Side-chain replacements in a minibinder against a DUF218 protein

The target was a DUF218 domain-containing protein from Cyanophyceae.

Target sequence: MTALSGLIGSGCMIFGLPCLPPIIASPSTREPQAILVLGGSPSREKFAAQFALQHPQLPIFVSSGSPEEYAKYVFDRAGVDRSRIHLDYRAVDTVSNFTIMVKELQKRNITDVYVITSDFHMPRALVIGKIVLGSRGIEMYPVTIPSSIKSESPTKSLRDGLRSVFWLVTGS

Starting binder sequence: MKKKLTKGERKQLKSYMQQAIEVMLKAPDNPKKQEKALDVMEENFEDYGVDDEIFLSLLKEFLKEFRRNFQ

All structures and outcomes described here were predicted by computation rather than measured, and real binding may differ.

1. The pair of binder replacements p.Asp51Val and p.Arg67Val seemed to help predicted binding. In the binder's third helix, Arg67 had rested against target Ile14, whereas Val67 met target Leu17, as did binder Lys64. In a loop, Asp51 had only grazed target Pro154, and Val51 made no lasting contact. A nonpolar side chain may have suited the surface around target Leu17 better than arginine, but neither replacement was tested alone. Both were carried forward.

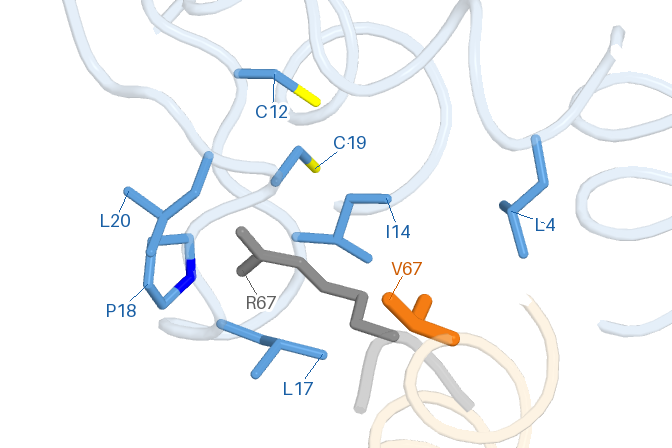
The p.Arg67Val site near target Ile14 and Leu17, with the old side chain in gray, the new one in orange and target residues in blue. Here and below, any dashes link polar atoms that lie close in one sampled model; the description keeps to bonds found in a majority of the models.

2. According to the model, p.Val67Met left the interface about as strong as in the best design so far. The longer side chain reached target Leu168 instead of Leu17, and binder Phe70 gained contact with target Val169. Trading one hydrophobic partner for another apparently brought no net benefit, and Val67 stayed.

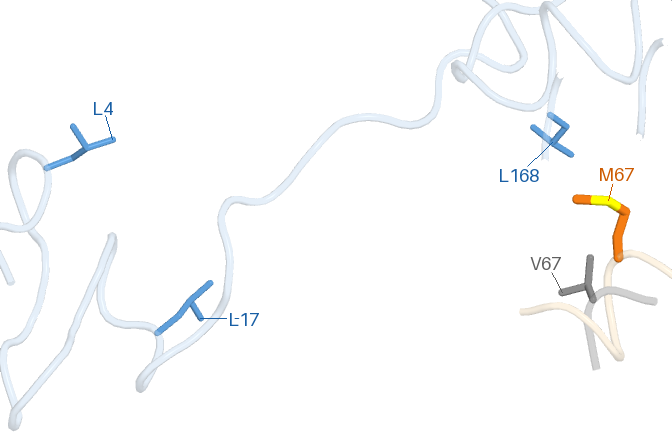
The p.Val67Met site with target Leu4, Leu17 and Leu168.

3. The binder with p.Met41Gly, p.Phe45Leu and p.Lys60Leu was predicted to fall far short of the best design so far. In its second helix, Met41 had covered target Leu158 and Leu162, with Phe45 also on Leu158; in its third, Lys60 had lain against target Phe15. The new design could not be placed reliably on the target and was dropped. Glycine removes a side chain and tends to destabilize helices, a plausible cause that could not be separated from the other replacements.

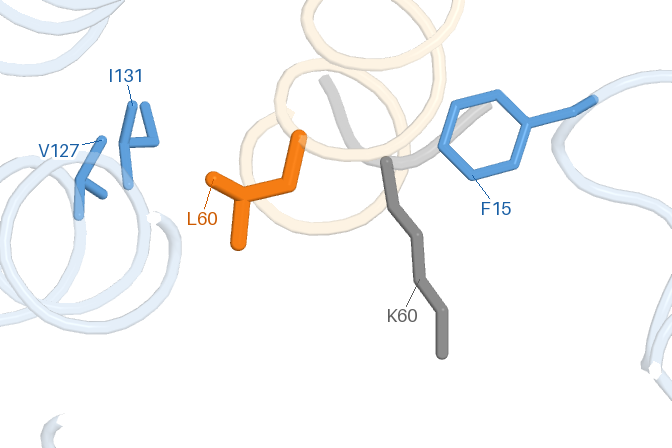
The p.Lys60Leu site with target Phe15, Val127 and Ile131.

4. After p.Glu35Asn and p.Leu59Met, computed binding was far worse than that of the best design so far. Glu35, in the binder's second helix, had formed salt bridges with target Arg159 and Arg163, and Leu59, in the third, had touched target Val127. No dependable arrangement of the complex emerged. Neutral asparagine cannot balance arginine's charge, which may have contributed. Neither replacement was kept.

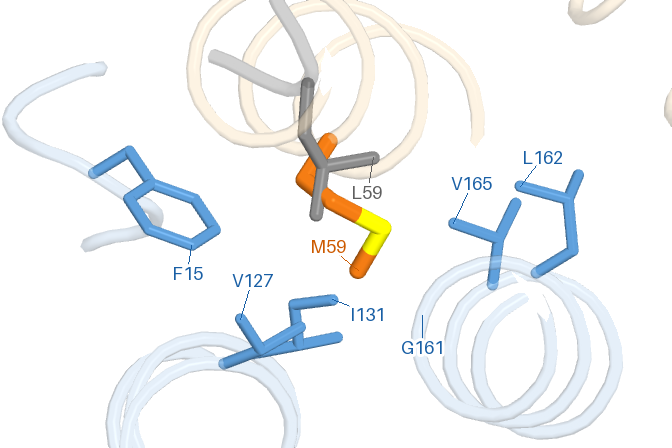
The p.Leu59Met variant laid onto the earlier design's pose, near target Val127, Gly161 and Leu162.

5. A design with p.Val50Met and p.Leu63Trp was evaluated and predicted to bind more weakly than the best design so far. Binder loop position 50 merely brushed target Pro154 with either residue. In the third helix, Leu63 had contacted target Phe15 and Ile131, while Trp63 lay against Val165 and Leu168. Binder Ile21, Pro28 and Lys64 lost target Val165, Phe166 and Leu17, respectively, suggesting that the bulky indole disturbed the surrounding fit. The design was set aside.

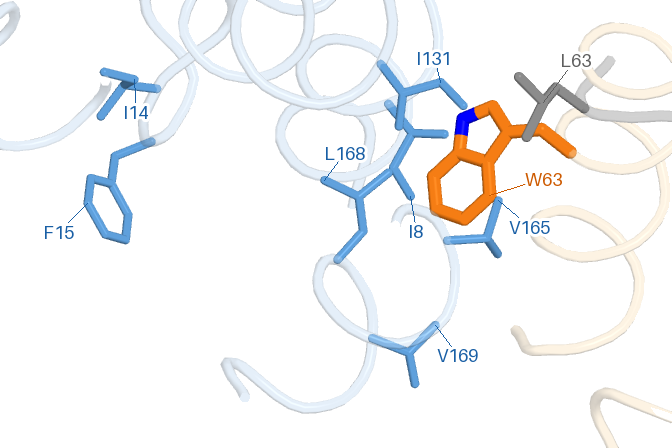
The p.Leu63Trp site among target Phe15, Ile131, Val165 and Leu168.

6. For p.Pro28Tyr, p.Val51Met and p.Lys64Ile, the expected outcome was a much looser binder than the best design so far. Binder Pro28, in a loop, had leaned on target Phe166, Lys64 had met target Leu17, and Val51 had lacked a stable partner. The new complex was too uncertain for its contacts to explain the result, although losing proline's rigidity could have altered the loop. None was retained.

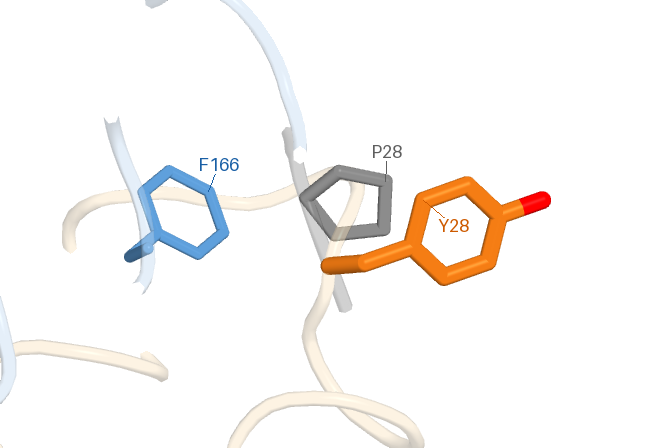
The p.Pro28Tyr variant laid onto the earlier design's pose, beside target Phe166.

7. The combination of p.Ile21Tyr, p.Leu38Val and p.Met41Tyr seemed to hurt predicted binding severely. Ile21, in the binder's first helix, had contacted target Val165 and Phe166. Binder Leu38 had nestled against target Arg159, Leu162 and Arg163, with a backbone hydrogen bond to Arg159, and Met41 had covered target Leu158 and Leu162. No trustworthy binding mode remained. Large tyrosines with polar hydroxyl groups may have fitted this surface poorly, while valine is shorter than leucine and less suited to a helix. All were discarded.

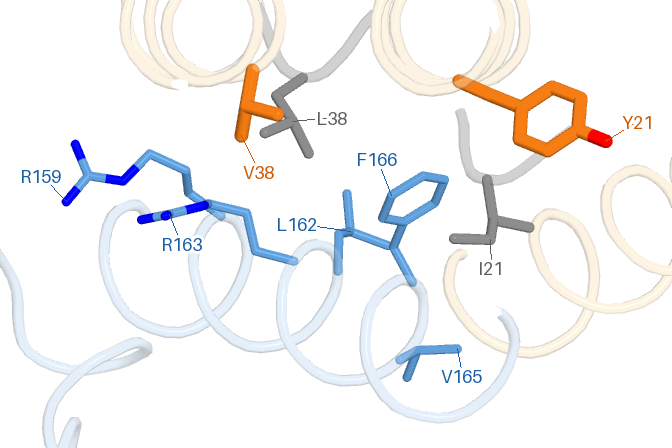
The p.Leu38Val and p.Ile21Tyr sites with target Arg159, Leu162, Arg163, Val165 and Phe166.

8. The model indicated that p.Glu35Asn with p.Val50Pro greatly weakened the interface relative to the best design so far. The binder's salt bridges from position 35 to target Arg159 and Arg163 gave way to a backbone hydrogen bond with Arg159, and Pro50 lost valine's faint contact with target Pro154. Binder Leu63 gained target Val165, but Ile21, Leu25 and Pro28 parted from target Val165, Val169 and Phe166, respectively. Lost charge pairing was again a likely contributor, and the pair was not kept.

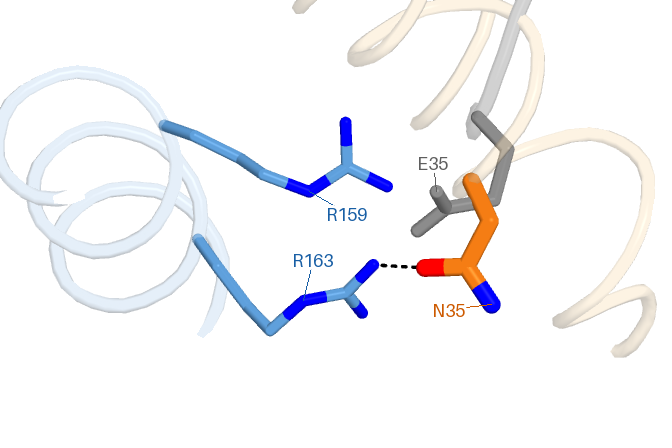
The p.Glu35Asn site with target Arg159 and Arg163.

9. The binder with p.Leu59Asn and p.Lys64Met was expected to underperform the best design so far. Its Leu59 and Lys64 had touched target Val127 and Leu17, respectively, but neither new residue held a partner. The binder shifted, and its Phe66 left target Val169. Polar asparagine may have been ill suited to a position facing hydrophobic residues. Neither replacement went forward.

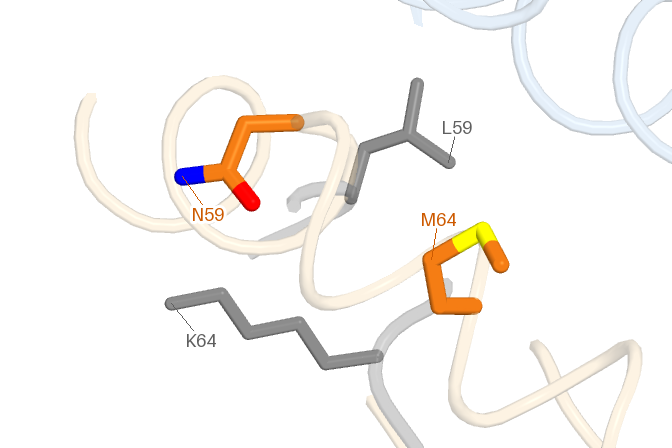
The p.Leu59Asn and p.Lys64Met sites, with the old binder laid onto the new pose.

10. Modelled binding after p.Leu25Val and p.Glu35Asn was far poorer than that of the best design so far. Leu25, in the binder's first helix, had pressed against target Phe166 and Val169, which the shorter valine scarcely reached. Asn35 offered a hydrogen bond to target Arg163 in place of the salt bridges. Binder Leu38 lost its backbone hydrogen bond to target Arg159, and Lys64 left target Leu17, although binder Glu42 and Leu63 gained packing against target Arg159 and Val165, respectively. The pair was dropped. Every design containing Asn35 had fared far worse, implicating the lost charge without isolating it.

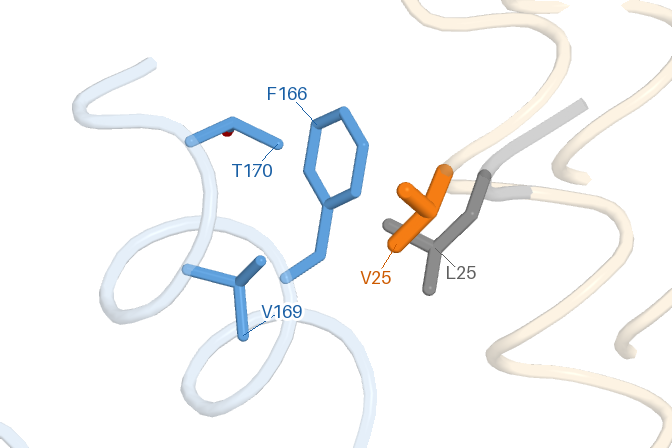
The p.Leu25Val site with target Phe166, Val169 and Thr170.

11. On evaluation, a design with p.Ile21Met, p.Leu25Asp and p.Phe55Ile was predicted to bind much more weakly than the best design so far. The binder sat differently: position 21 moved from target Val165 and Phe166 to Leu158, Arg159 and Leu162, while position 55, in the third helix, moved from target Ser157 and Leu158 to Val169. Asp25 found no stable partner. The cost of burying a carboxylate against target Phe166 and Val169 may have driven the rearrangement. The design was not retained.

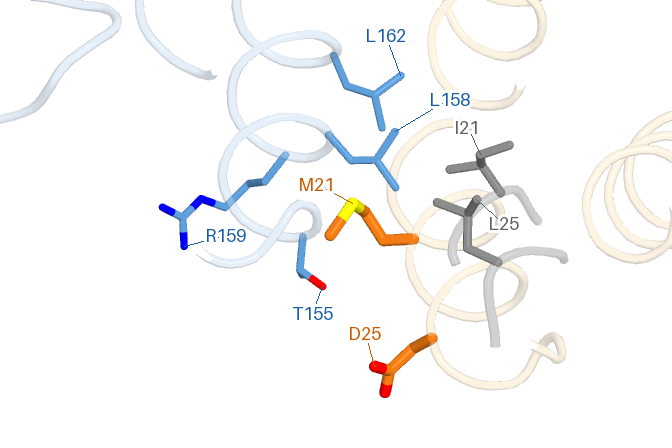
The p.Ile21Met and p.Leu25Asp sites with target Leu158, Arg159 and Leu162, the old binder laid onto the new pose.

12. For p.Ile21Met, p.Leu59Met and p.Leu63Thr, the expected outcome was a tighter binder than the best design so far. Binder Met21 kept target Val165 and Phe166 and added Leu162. Met59 exchanged target Val127 for Gly161 and Leu162, and Thr63 kept target Phe15 while trading Ile131 for Val165. Binder Leu25 lost target Val169, and Pro28 lost target Phe166. Flexible methionines may have fitted more closely around target Leu162 and the space left by Gly161, although no replacement could be credited alone. Each methionine had appeared earlier in a much poorer design, so the accompanying replacements evidently mattered. All three were carried forward.

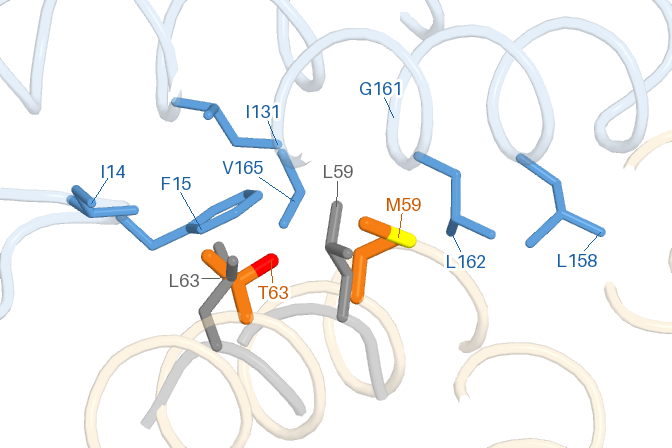
The p.Leu59Met and p.Leu63Thr sites with target Phe15, Ile131, Gly161, Leu162 and Val165.

13. The p.Met41Gln replacement seemed to do great harm to predicted binding. Binder Met41 had covered target Leu158 and Leu162, whereas glutamine made no lasting contact. Binder Tyr16 met those leucines instead and Leu56 reached target Lys130, but Glu35 lost its salt bridge to target Arg163, Glu42 its hydrogen bond to target Thr155, and Lys60 its contact with target Phe15. Because glutamine is close to methionine in size, this lone replacement pointed to a need for nonpolar character. Met41 stayed.

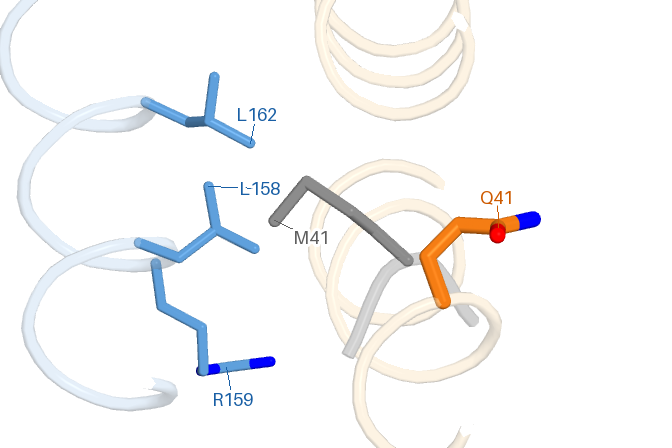
The p.Met41Gln site with target Leu158, Arg159 and Leu162.

14. In the model, p.Phe55Leu greatly strengthened the interface over that of the best design so far. Binder Leu55 preserved the contacts with target Ser157 and Leu158 and added Pro154. Binder Met59 also gained target Leu158, and Phe62 gained target Leu162. Exchanging a rigid ring for a smaller aliphatic group probably let the third helix settle more closely. The replacement was kept.

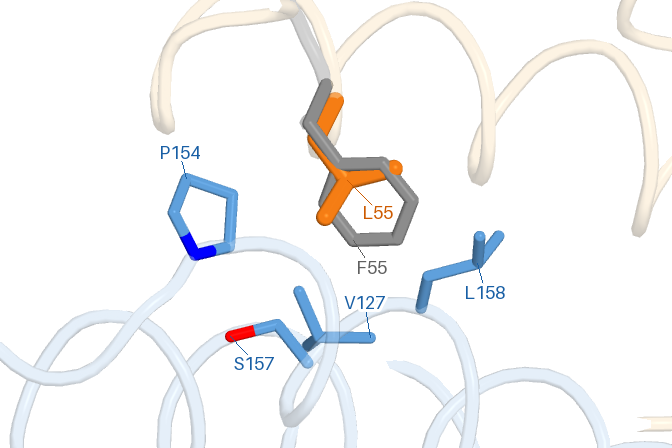
The p.Phe55Leu site with target Val127, Pro154, Ser157 and Leu158.

15. The binder with p.Met17Leu, p.Leu55Phe and p.Lys64Gly was predicted to trail the best design so far by a wide margin. In its first helix, Met17 had spanned target Leu158 and Leu162, but leucine reached only Leu162. Phe55 touched target Pro154 and Leu158 but lost Ser157, and position 64 had no stable partner before or after. Binder Met41 gained target Arg159, while Phe66 lost target Val169. Reversing the preceding replacement probably explained part of the decline, and glycine may have loosened the third helix. None was adopted.

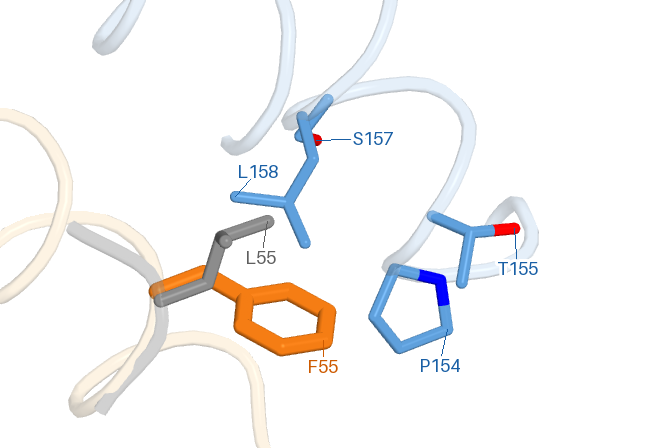
The p.Leu55Phe site with target Pro154, Thr155, Ser157 and Leu158.

16. After p.Gln19Lys and p.Val23Ile, computed binding was on par with that of the best design so far. Neither position, both in the binder's first helix, engaged the target steadily before or after, which probably explained the tolerance. Binder Phe62 lost target Leu162 at no evident cost. The replacements were not carried forward.

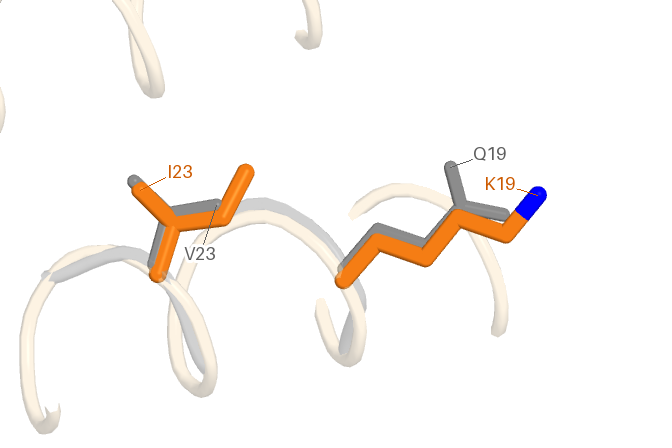
The p.Gln19Lys and p.Val23Ile sites on the binder.

Design 14 was the best overall, combining p.Ile21Met, p.Asp51Val, p.Phe55Leu, p.Leu59Met, p.Leu63Thr and p.Arg67Val. Its interface was modelled with confidence, and its predicted binding was far better than that of the starting binder.

Final binder sequence: MKKKLTKGERKQLKSYMQQAMEVMLKAPDNPKKQEKALDVMEENFEDYGVVDEILLSLMKEFTKEFVRNFQ

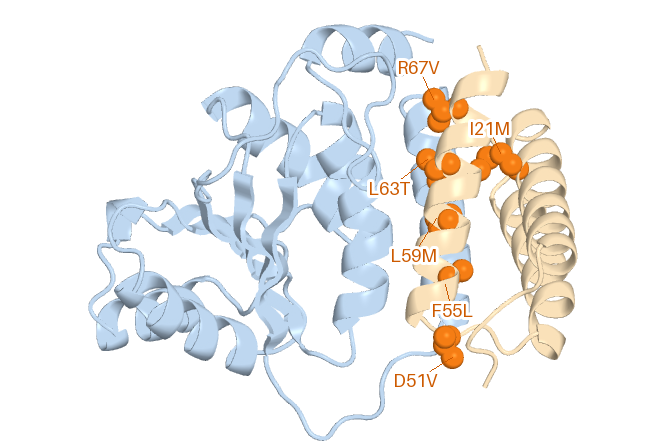
The whole final complex, with the target in pale blue, the binder in pale orange and side chains that differ from the start as orange spheres.

The predictions favored nonpolar cover for the target's helical stripe of Leu158, Leu162, Val165, Phe166 and Val169. The binder supplied it through methionines at 17, 21, 24, 41 and 59, leucines at 25, 38 and 55, and phenylalanines at 45, 62, 66 and 70, with a compact threonine at 63. Beside this stripe, the favored designs kept acidic Glu35 paired with target Arg159 and Arg163, supported by binder Asp39 and Glu42 at Arg159. The clearest preferences, each from a lone replacement, were leucine over phenylalanine at binder position 55 and methionine over glutamine at 41. Less certainly, since they came in combinations, the predictions disfavored losing the charge at 35, polar residues at 25 or 59, shorter side chains at 25 or 38, and large aromatic groups at 21, 28, 41 or 63.